User: The target is a YdhG-like domain-containing protein.

Target sequence: MAENKPQTVDEYVESVPAASREHFDELRRLARESLPAATEVLGYGILGYQVPGRKGRAYISGWRDHVAIYPIPGDDELAAELAPFQRGKGTLWFTLTEPLPAELIRRTLRALLG

Starting antibody Fv: VH: QVQLQESGPGLVKPSETLSLTCTVSGFVFIVAFNHWVRQAPGKGLEWLGVIDHLGKPSYNTPFTSRLTISVDTSKNQFSLKLSSVTAADTAVYYCARDDPEGDTHWGQGTLVTVSS VL: EIVLTQSPDFQSVTPKEKVTITCRASQSVYLNLHWYQQKPDQSPKLLIKHATTLASGIPSRFSGSGSGTDFTLTINSLEAEDAATYYCQQDFSSVVTFGQGTKLEIK

This is the structural model for those sequences.
């Protein structure tokens, strides 16, 4: 089967797997709350946040077994707190079997774009 | 399926700049991390650096003064420039790309020889 | 820099035997430890991602275990085509590192 690539934010959001729907929707809510000046954009095939006039970007995504935030913030103290969630060079990986660490995620999103 | 292909000169003179390009085709995931790795003859794997899809690079410590990695998203390419090369830089150079699901795809590798 | 130390450096093995290779990290990498196979004149091939997850298309005789600093790659019933050099790799720190490699040969 050919894979369908979303072309809009709404198409991407609709494509998020059922298994991660609840966590992804919560992550999206945290992003909107933490980044009130940001607009939602389709970036690199996933949901991105950007503030007009600023260079920083944050992305969130939902997968069959996790939800993610990209990239890891540059603040050393915050990055150390995020270490248990790090996968690879730039992925913050949140398992679907535990609640999202909401306050840590808010701090992360504000550090990326706030 | 994602395919990576390295290209560039196979012979570079000492003190000059080694320049390679990796062309990425057939990928589905745009958020990715693009790496350069090398392997001297008979030796192990040595990571050189990475660049993300936004153009933010990170380099291995010994190479911070000589290495530049860049990305051209319009051409689906990322590149390596290593300045001031010596015979110690003779190696097979690989490009590799991490996808968001944690899989890594590798190019076939290209031998670069530093010789007069 | 996080140093990865593999053991053994070399092993000569008989087909159908169980083989284990270890990788010890100089500090915790959590689950960010990956295993590669490399055959002569070929690119590295990802076997295990995130310490324990089998990569796409890899036979189930390969498995990985561990977290933090101590990791193991297991080949449960060695096949002739498994003769190769095996590397562990961490990408937790800003500088990615590989282990020194473990060469497996068939007797």
């Amino acid at each position: 089967m050919a894979e369908n690539k979303p072309q809009t934010v709404d198409e991407y959001v609709e494509s998020v797997p059922a298994a991660s729907r609840e966590h992804f929707d919560e992550l999206r809510r945290l992003a909107r709350e933490s980044l009130p000046a940001a607009t939602e954009v389709l970036g690199y095939g996933i949901l991105g946040y950007q503030v007009p006039g600023r260079k920083g970007r944050a992305y969130i995504s939902g997968w069959r077994d996790h939800v993610a935030i990209y990239p890891i913030p540059g603040d050393d103290e915050l990055a150390a707190e995020l270490a248990p969630f790090q996968r690879g060079k730039g992925t913050l990986w949140f398992t679907l079997t535990e609640p999202l660490p909401a306050e840590l995620i808010r701090r992360t999103l504000r550090a990326l774009l706030g | 399926q994602v395919q990576l292909q390295e290209s560039g000169p196979g012979l570079v003179k000492p003190s000059e700049t080694l320049s390679l390009t990796c062309t990425v085709s057939g990928f589905v995931f745009i958020v990715a991390f693009n790496h350069w790795v090398r392997q001297a003859p008979g030796k192990g794997l040595e990571w050189l650096g990475v660049i993300d899809h936004l153009g933010k690079p990170s380099y291995n410590t010994p190479f911070t003064s000589r290495l530049t990695i860049s990305v051209d998203t319009s051409k689906n390419q990322f590149s390596l420039k290593l300045s001031s090369v010596t015979a110690a830089d003779t190696a097979v150079y690989y490009c590799a790309r991490d996808d968001p699901e944690g899989d890594t795809h590798w190019g076939q590798g290209t031998l670069v020889t530093v010789s007069s | 820099e996080i140093v990865l130390t593999q053991s053994p450096d070399f092993q000569s093995v008989t087909p159908k035997e169980k083989v284990t290779i270890t990788c010890r990290a100089s500090q915790s990498v959590y689950l960010n430890l990956h295993w590669y196979q490399q055959k002569p004149d070929q690119s590295p091939k990802l076997l295990i991602k995130h310490a324990t997850t089998l990569a796409s298309g890899i036979p189930s005789r390969f498995s990985g275990s561990g977290s933090g600093t101590d990791f193991t790659l297991t080949i449960n019933s060695l096949e002739a085509e498994d003769a190769a050099t095996y590397y562990c790799q961490q990408d937790f720190s800003s500088v990615v590192t590989f282990g020194q490699g473990t060469k497996l040969e068939i007797k």

Advisor: All structures and effects described here come from computation, not experiment.

User: Numbering each chain sequentially, what happens with heavy-chain V31F plus light-chain D91R and F92D?

Advisor: Predicted affinity falls sharply. Originally, heavy-chain Val31 nestles against target Tyr44, Ile46 and Tyr70, light-chain Asp91 meets target Gly88, and light-chain Phe92 covers target Ala83 and Gln86. The mutant cannot be placed reliably, so crowding by the new ring or misplaced charges are only possible explanations.

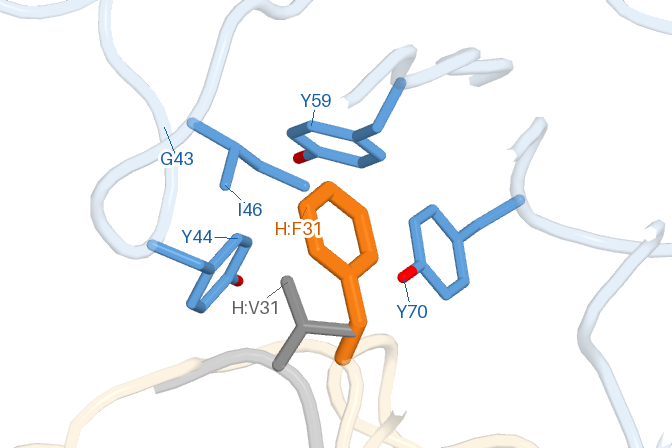
Heavy-chain V31F is overlaid on the earlier pose near target Tyr44, Ile46 and Tyr70, with the old side chain gray, the new orange and the target blue. Throughout, dashed lines are the polar contacts of just the one model drawn; the text follows the consensus of the predictions, so the two can differ.

User: What about heavy-chain N34L, H53P and P100D?

Advisor: This mutant is computed to be unfavorable. In the starting heavy chain, His53 touches target Tyr44 and hydrogen-bonds to it through the backbone, Pro100 rests on target Trp63, and Asn34 has no stable contact. Adding and removing prolines may reshape the loops, but the new pose is uncertain.

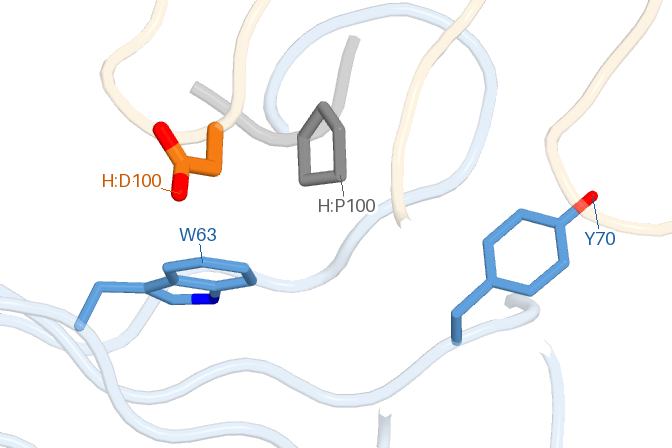
Heavy-chain P100D is shown with target Trp63 and Tyr70.

User: And heavy-chain V31Y with light-chain N32H and S93F?

Advisor: Predicted affinity drops steeply. Beforehand, light-chain Asn32 hydrogen-bonds to the target backbone at Gln86 and Gly88, while light-chain Ser93 only grazes target Lys89. Histidine may not reproduce those bonds, and tyrosine may overfill the space around heavy-chain Val31. Without a dependable pose, both are guesses.

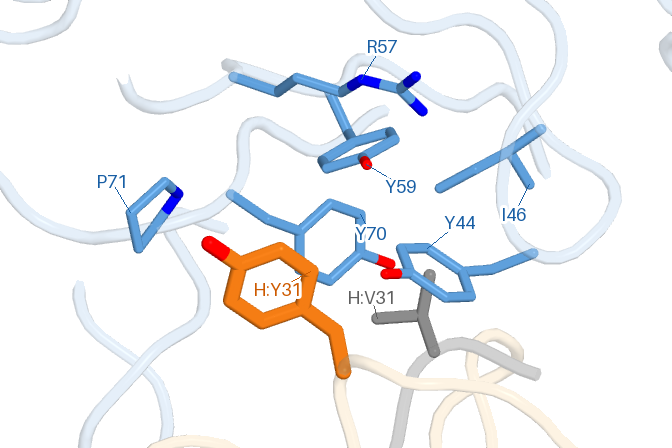
Heavy-chain V31Y appears among target Tyr44, Ile46, Tyr59 and Tyr70.

User: How does heavy-chain F29L fare with light-chain N32L and D91G?

Advisor: It is computed to be strongly unfavorable, so the start remains the running best. The edits remove the heavy-chain ring lying on target Trp63, the light-chain amide that bonds to the target backbone, and the light-chain aspartate beside target Gly88. Any of these losses could matter, and the model leaves the new contacts unresolved.

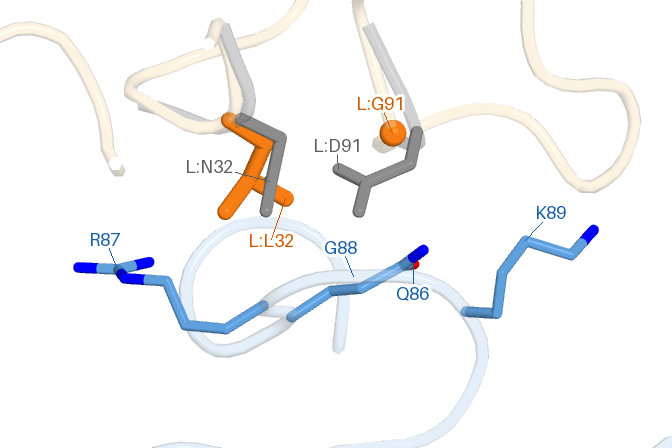
Light-chain N32L and D91G are overlaid on the earlier pose beside target Gln86 through Lys89.

User: What does heavy-chain F33E do alone?

Advisor: Predicted affinity rises greatly, making this the running best. Phenylalanine simply leans on target Lys89 and Gly90. Glutamate sits against target Gly88 and Lys89 and hydrogen-bonds to the backbone of Lys89 and Gly90. A carboxylate accepts bonds from backbone NH groups, which probably suits this loop better than a ring does. The gain comes even though light-chain Ser94 loses its backbone bond to target Lys89.

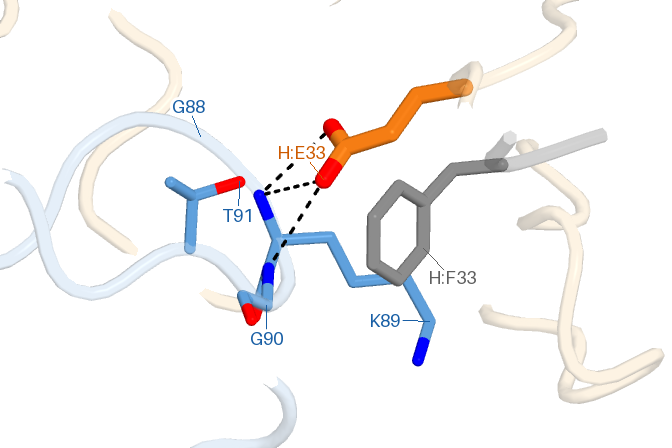
Heavy-chain F33E is shown against target Gly88, Lys89 and Gly90.

User: Keeping that edit, what about heavy-chain P100E?

Advisor: The edit is computed to be unfavorable. Proline contacts target Trp63 and makes a backbone hydrogen bond to target His66. Glutamate keeps the Trp63 contact and both touches and hydrogen-bonds to target His66 and Tyr70. However, heavy-chain Glu33 loses its bond to target Gly90. That loss, or giving up proline's rigidity, may outweigh the added contacts.

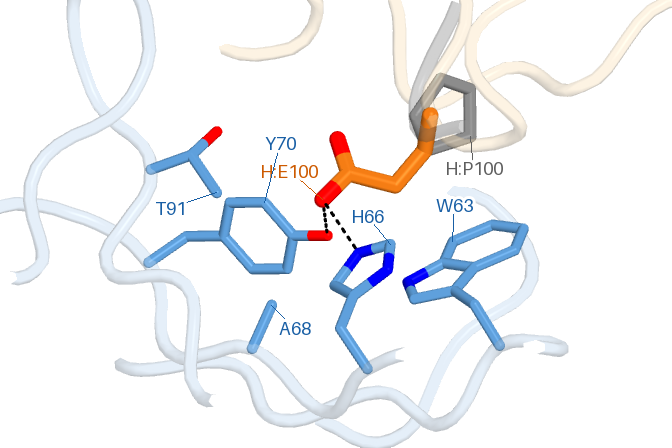
Heavy-chain P100E appears with target Trp63, His66 and Tyr70.

User: And heavy-chain F29Y, E33D and D52Y together?

Advisor: Predicted affinity falls a long way. Heavy-chain Tyr29 still meets target Trp63, but heavy-chain Asp33 has no lasting contact, plausibly because it is too short to reach the backbone that glutamate binds. Heavy-chain Tyr52 touches target Lys89 but cannot form the salt bridge that aspartate makes there. Both polar losses may contribute.

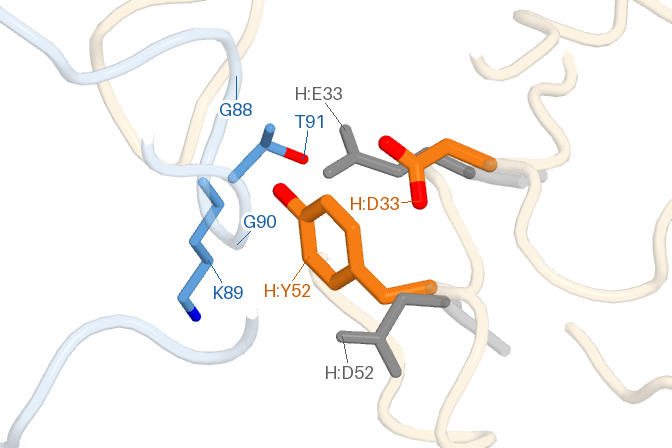
Heavy-chain E33D and D52Y are drawn beside target Gly88 through Thr91.

User: What comes of heavy-chain F29V and E33Y with light-chain Y30Q?

Advisor: The combination is computed to be highly unfavorable. It gives up the backbone-binding carboxylate of heavy-chain Glu33, the heavy-chain ring on target Trp63, and the light-chain ring on target Ala83 and Pro84. No trustworthy pose emerges, and the effects cannot be separated.

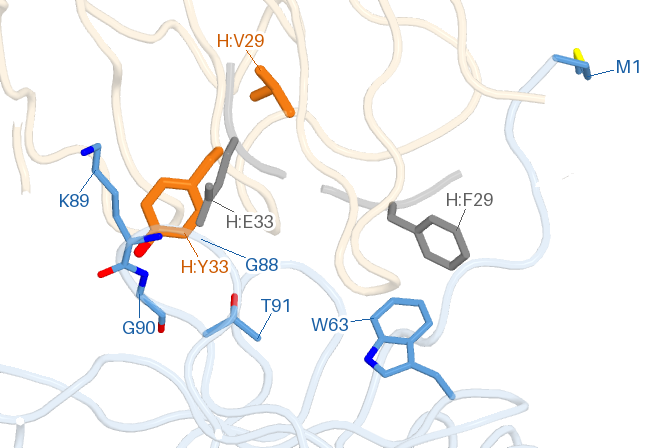
Heavy-chain E33Y and F29V are shown with target Trp63, Lys89 and Gly90.

User: How about heavy-chain H53F?

Advisor: Predicted affinity rises, and the edit joins heavy-chain F33E in the running best. Both histidine and phenylalanine lie against target Tyr44 and Tyr70, so the contacts alone do not explain the gain. A larger, less polar ring may fit these tyrosines better.

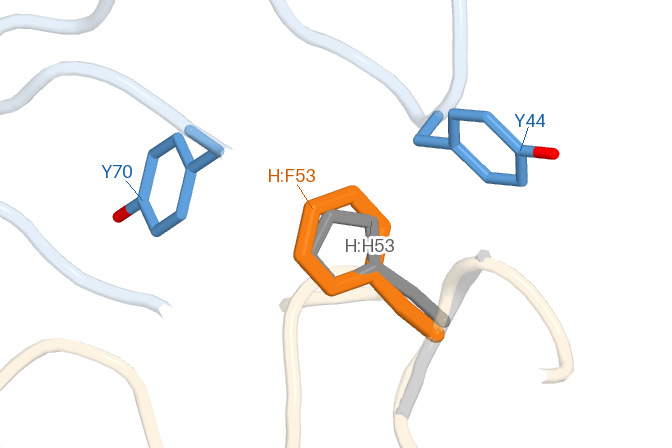
Heavy-chain H53F appears beside target Tyr44 and Tyr70.

User: And heavy-chain F53L at that same position?

Advisor: That is computed to be unfavorable, so phenylalanine stays. Leucine reaches the same tyrosines and adds a backbone hydrogen bond to target Tyr44, which heavy-chain Val31 now touches too. This suggests that a flat, nonpolar ring is worth more here than those additions.

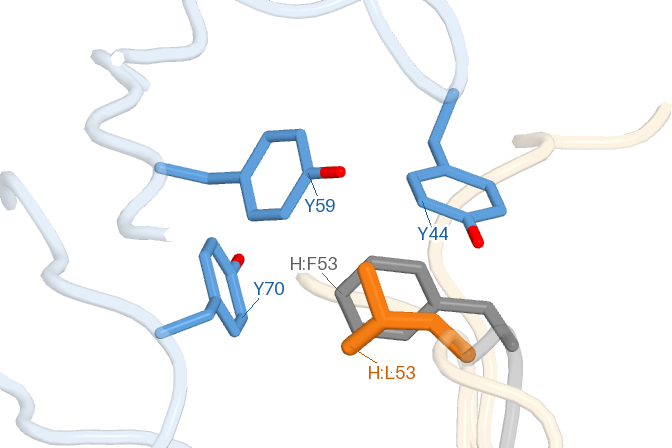
Heavy-chain F53L is drawn with target Tyr44, Tyr59 and Tyr70.

User: What do light-chain S94Q and V96D do?

Advisor: Together they are computed to be favorable and enter the running best. Light-chain Val96 only brushes target Lys89, whereas aspartate forms a salt bridge with it. Light-chain Gln94 hardly reaches that lysine and loses serine's backbone bond to it. The charge pairing is the likelier cause, though neither edit is tested alone.

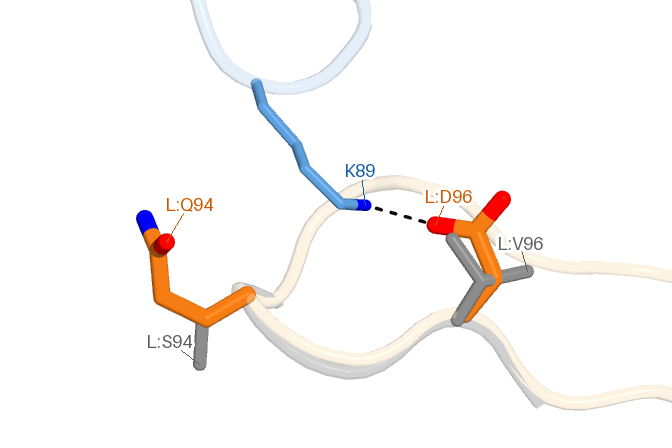
Light-chain V96D and S94Q are shown around target Lys89.

User: What about heavy-chain V28S and L54I?

Advisor: Predicted affinity is essentially unchanged, and neither edit is kept. Heavy-chain position 28 makes no persistent contact with either side chain. Heavy-chain Leu54 touches target Tyr44, Tyr59 and Pro71, while isoleucine retains only Tyr59, apparently at little cost.

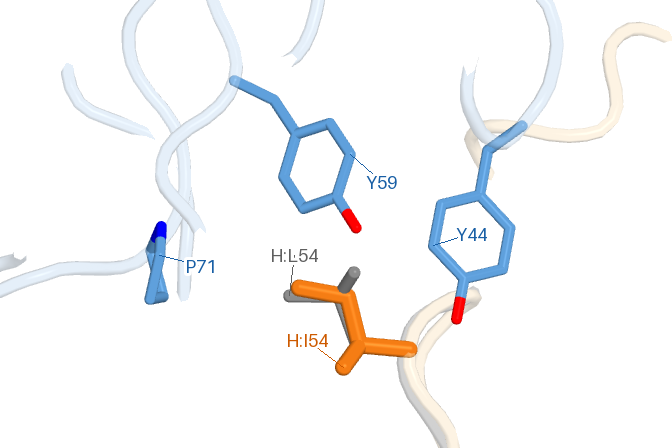
Heavy-chain L54I appears near target Tyr44, Tyr59 and Pro71.

User: How do heavy-chain D98T, P100E and E101D fare?

Advisor: Predicted affinity rises, and this mutant becomes the running best. Heavy-chain position 98 has no stable target contact before or after. Heavy-chain Glu100 keeps proline's contact with target Trp63 and adds a backbone bond to target His66. Heavy-chain Asp101 preserves the salt bridge to target Arg64, but loses glutamate's packing and backbone bond there and sits near the like-charged target Asp65.

Heavy-chain Glu33 also regains its bond to target Gly90, which may help. Since P100E alone is computed to be unfavorable in an earlier background, the accompanying residues probably matter, and no single edit earns the credit.

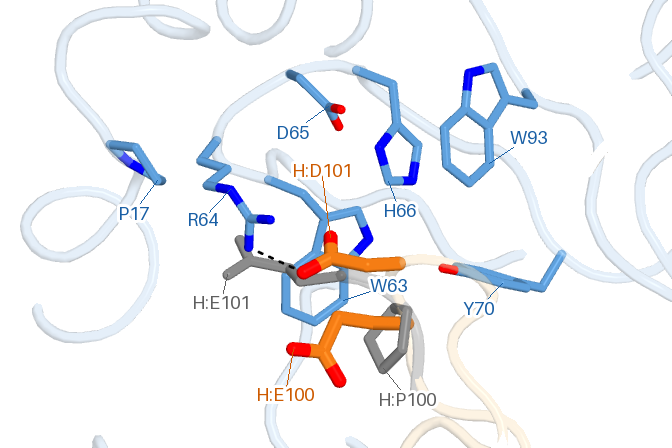
Heavy-chain E101D and P100E are shown with target Trp63, Arg64, Asp65 and His66.

User: What does heavy-chain L54I do by itself on this background?

Advisor: It is computed to be neutral, so leucine remains. Isoleucine holds on to target Tyr59 and Pro71 but loses Tyr44, suggesting that either branched hydrophobic side chain serves here.

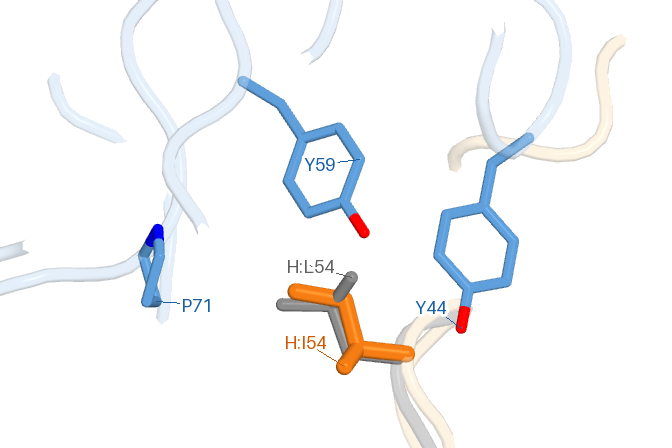
Heavy-chain L54I is drawn alongside target Tyr44, Tyr59 and Pro71.

User: And heavy-chain F27Y with light-chain Y30L and F92M?

Advisor: Predicted affinity holds about level, and the running best stands. Heavy-chain Tyr27 only skims target Glu3, where phenylalanine makes fuller contact. Light-chain Leu30 keeps target Ala83 but loses Pro84. Light-chain Met92 retains the backbone bond to target Gln86 without the ring's packing on Ala83 and Gln86. Gains elsewhere, including a backbone bond from light-chain Asp91 to target Lys89, may compensate.

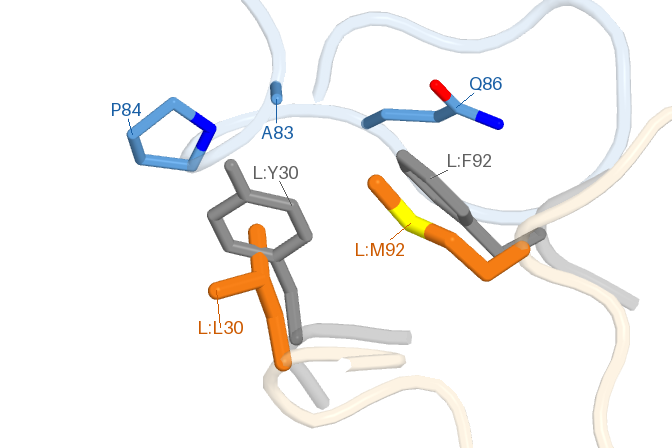
Light-chain F92M and Y30L appear with target Ala83, Pro84 and Gln86.

User: Which design is best overall?

Advisor: It carries heavy-chain F33E, H53F, D98T, P100E and E101D with light-chain S94Q and V96D. Its predicted affinity is far above the start's, and its interface is modelled with confidence.

Its sequence is: VH: QVQLQESGPGLVKPSETLSLTCTVSGFVFIVAENHWVRQAPGKGLEWLGVIDFLGKPSYNTPFTSRLTISVDTSKNQFSLKLSSVTAADTAVYYCARTDEDGDTHWGQGTLVTVSS VL: EIVLTQSPDFQSVTPKEKVTITCRASQSVYLNLHWYQQKPDQSPKLLIKHATTLASGIPSRFSGSGSGTDFTLTINSLEAEDAATYYCQQDFSQVDTFGQGTKLEIK

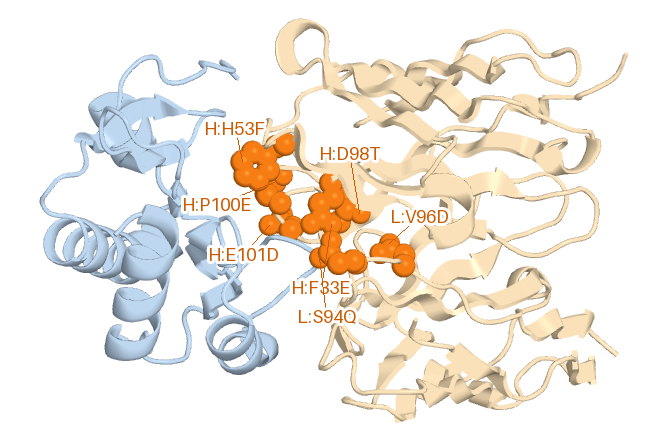
The whole final complex shows the target in pale blue and the binder in pale orange, with side chains that differ from the start as orange spheres.

User: What does this target want from a binder?

Advisor: The predictions favor well-placed acidic groups around the target's Lys89 loop: glutamate at heavy-chain 33 to reach the backbone and, less certainly, aspartate at light-chain 96 to pair with the lysine. Light-chain Asn32 supplies an amide for the same loop's backbone.

At the patch around target Tyr44 and Tyr70, they favor nonpolar heavy-chain residues: phenylalanine at 53, compact valine at 31, and leucine or isoleucine at 54. Heavy-chain Phe29 covers target Trp63, and an acid at heavy-chain 101 pairs with target Arg64. Heavy-chain Glu100 is supported only alongside its neighbors Thr98 and Asp101.

The predictions argue against leucine at heavy-chain 53, and against a ring or shorter acid at heavy-chain 33. Bulky rings at heavy-chain 31 and replacements of heavy-chain Asp52 or light-chain Asn32 and Asp91 also look risky, though these warnings, like that about the shorter acid, rest on mutants with several edits.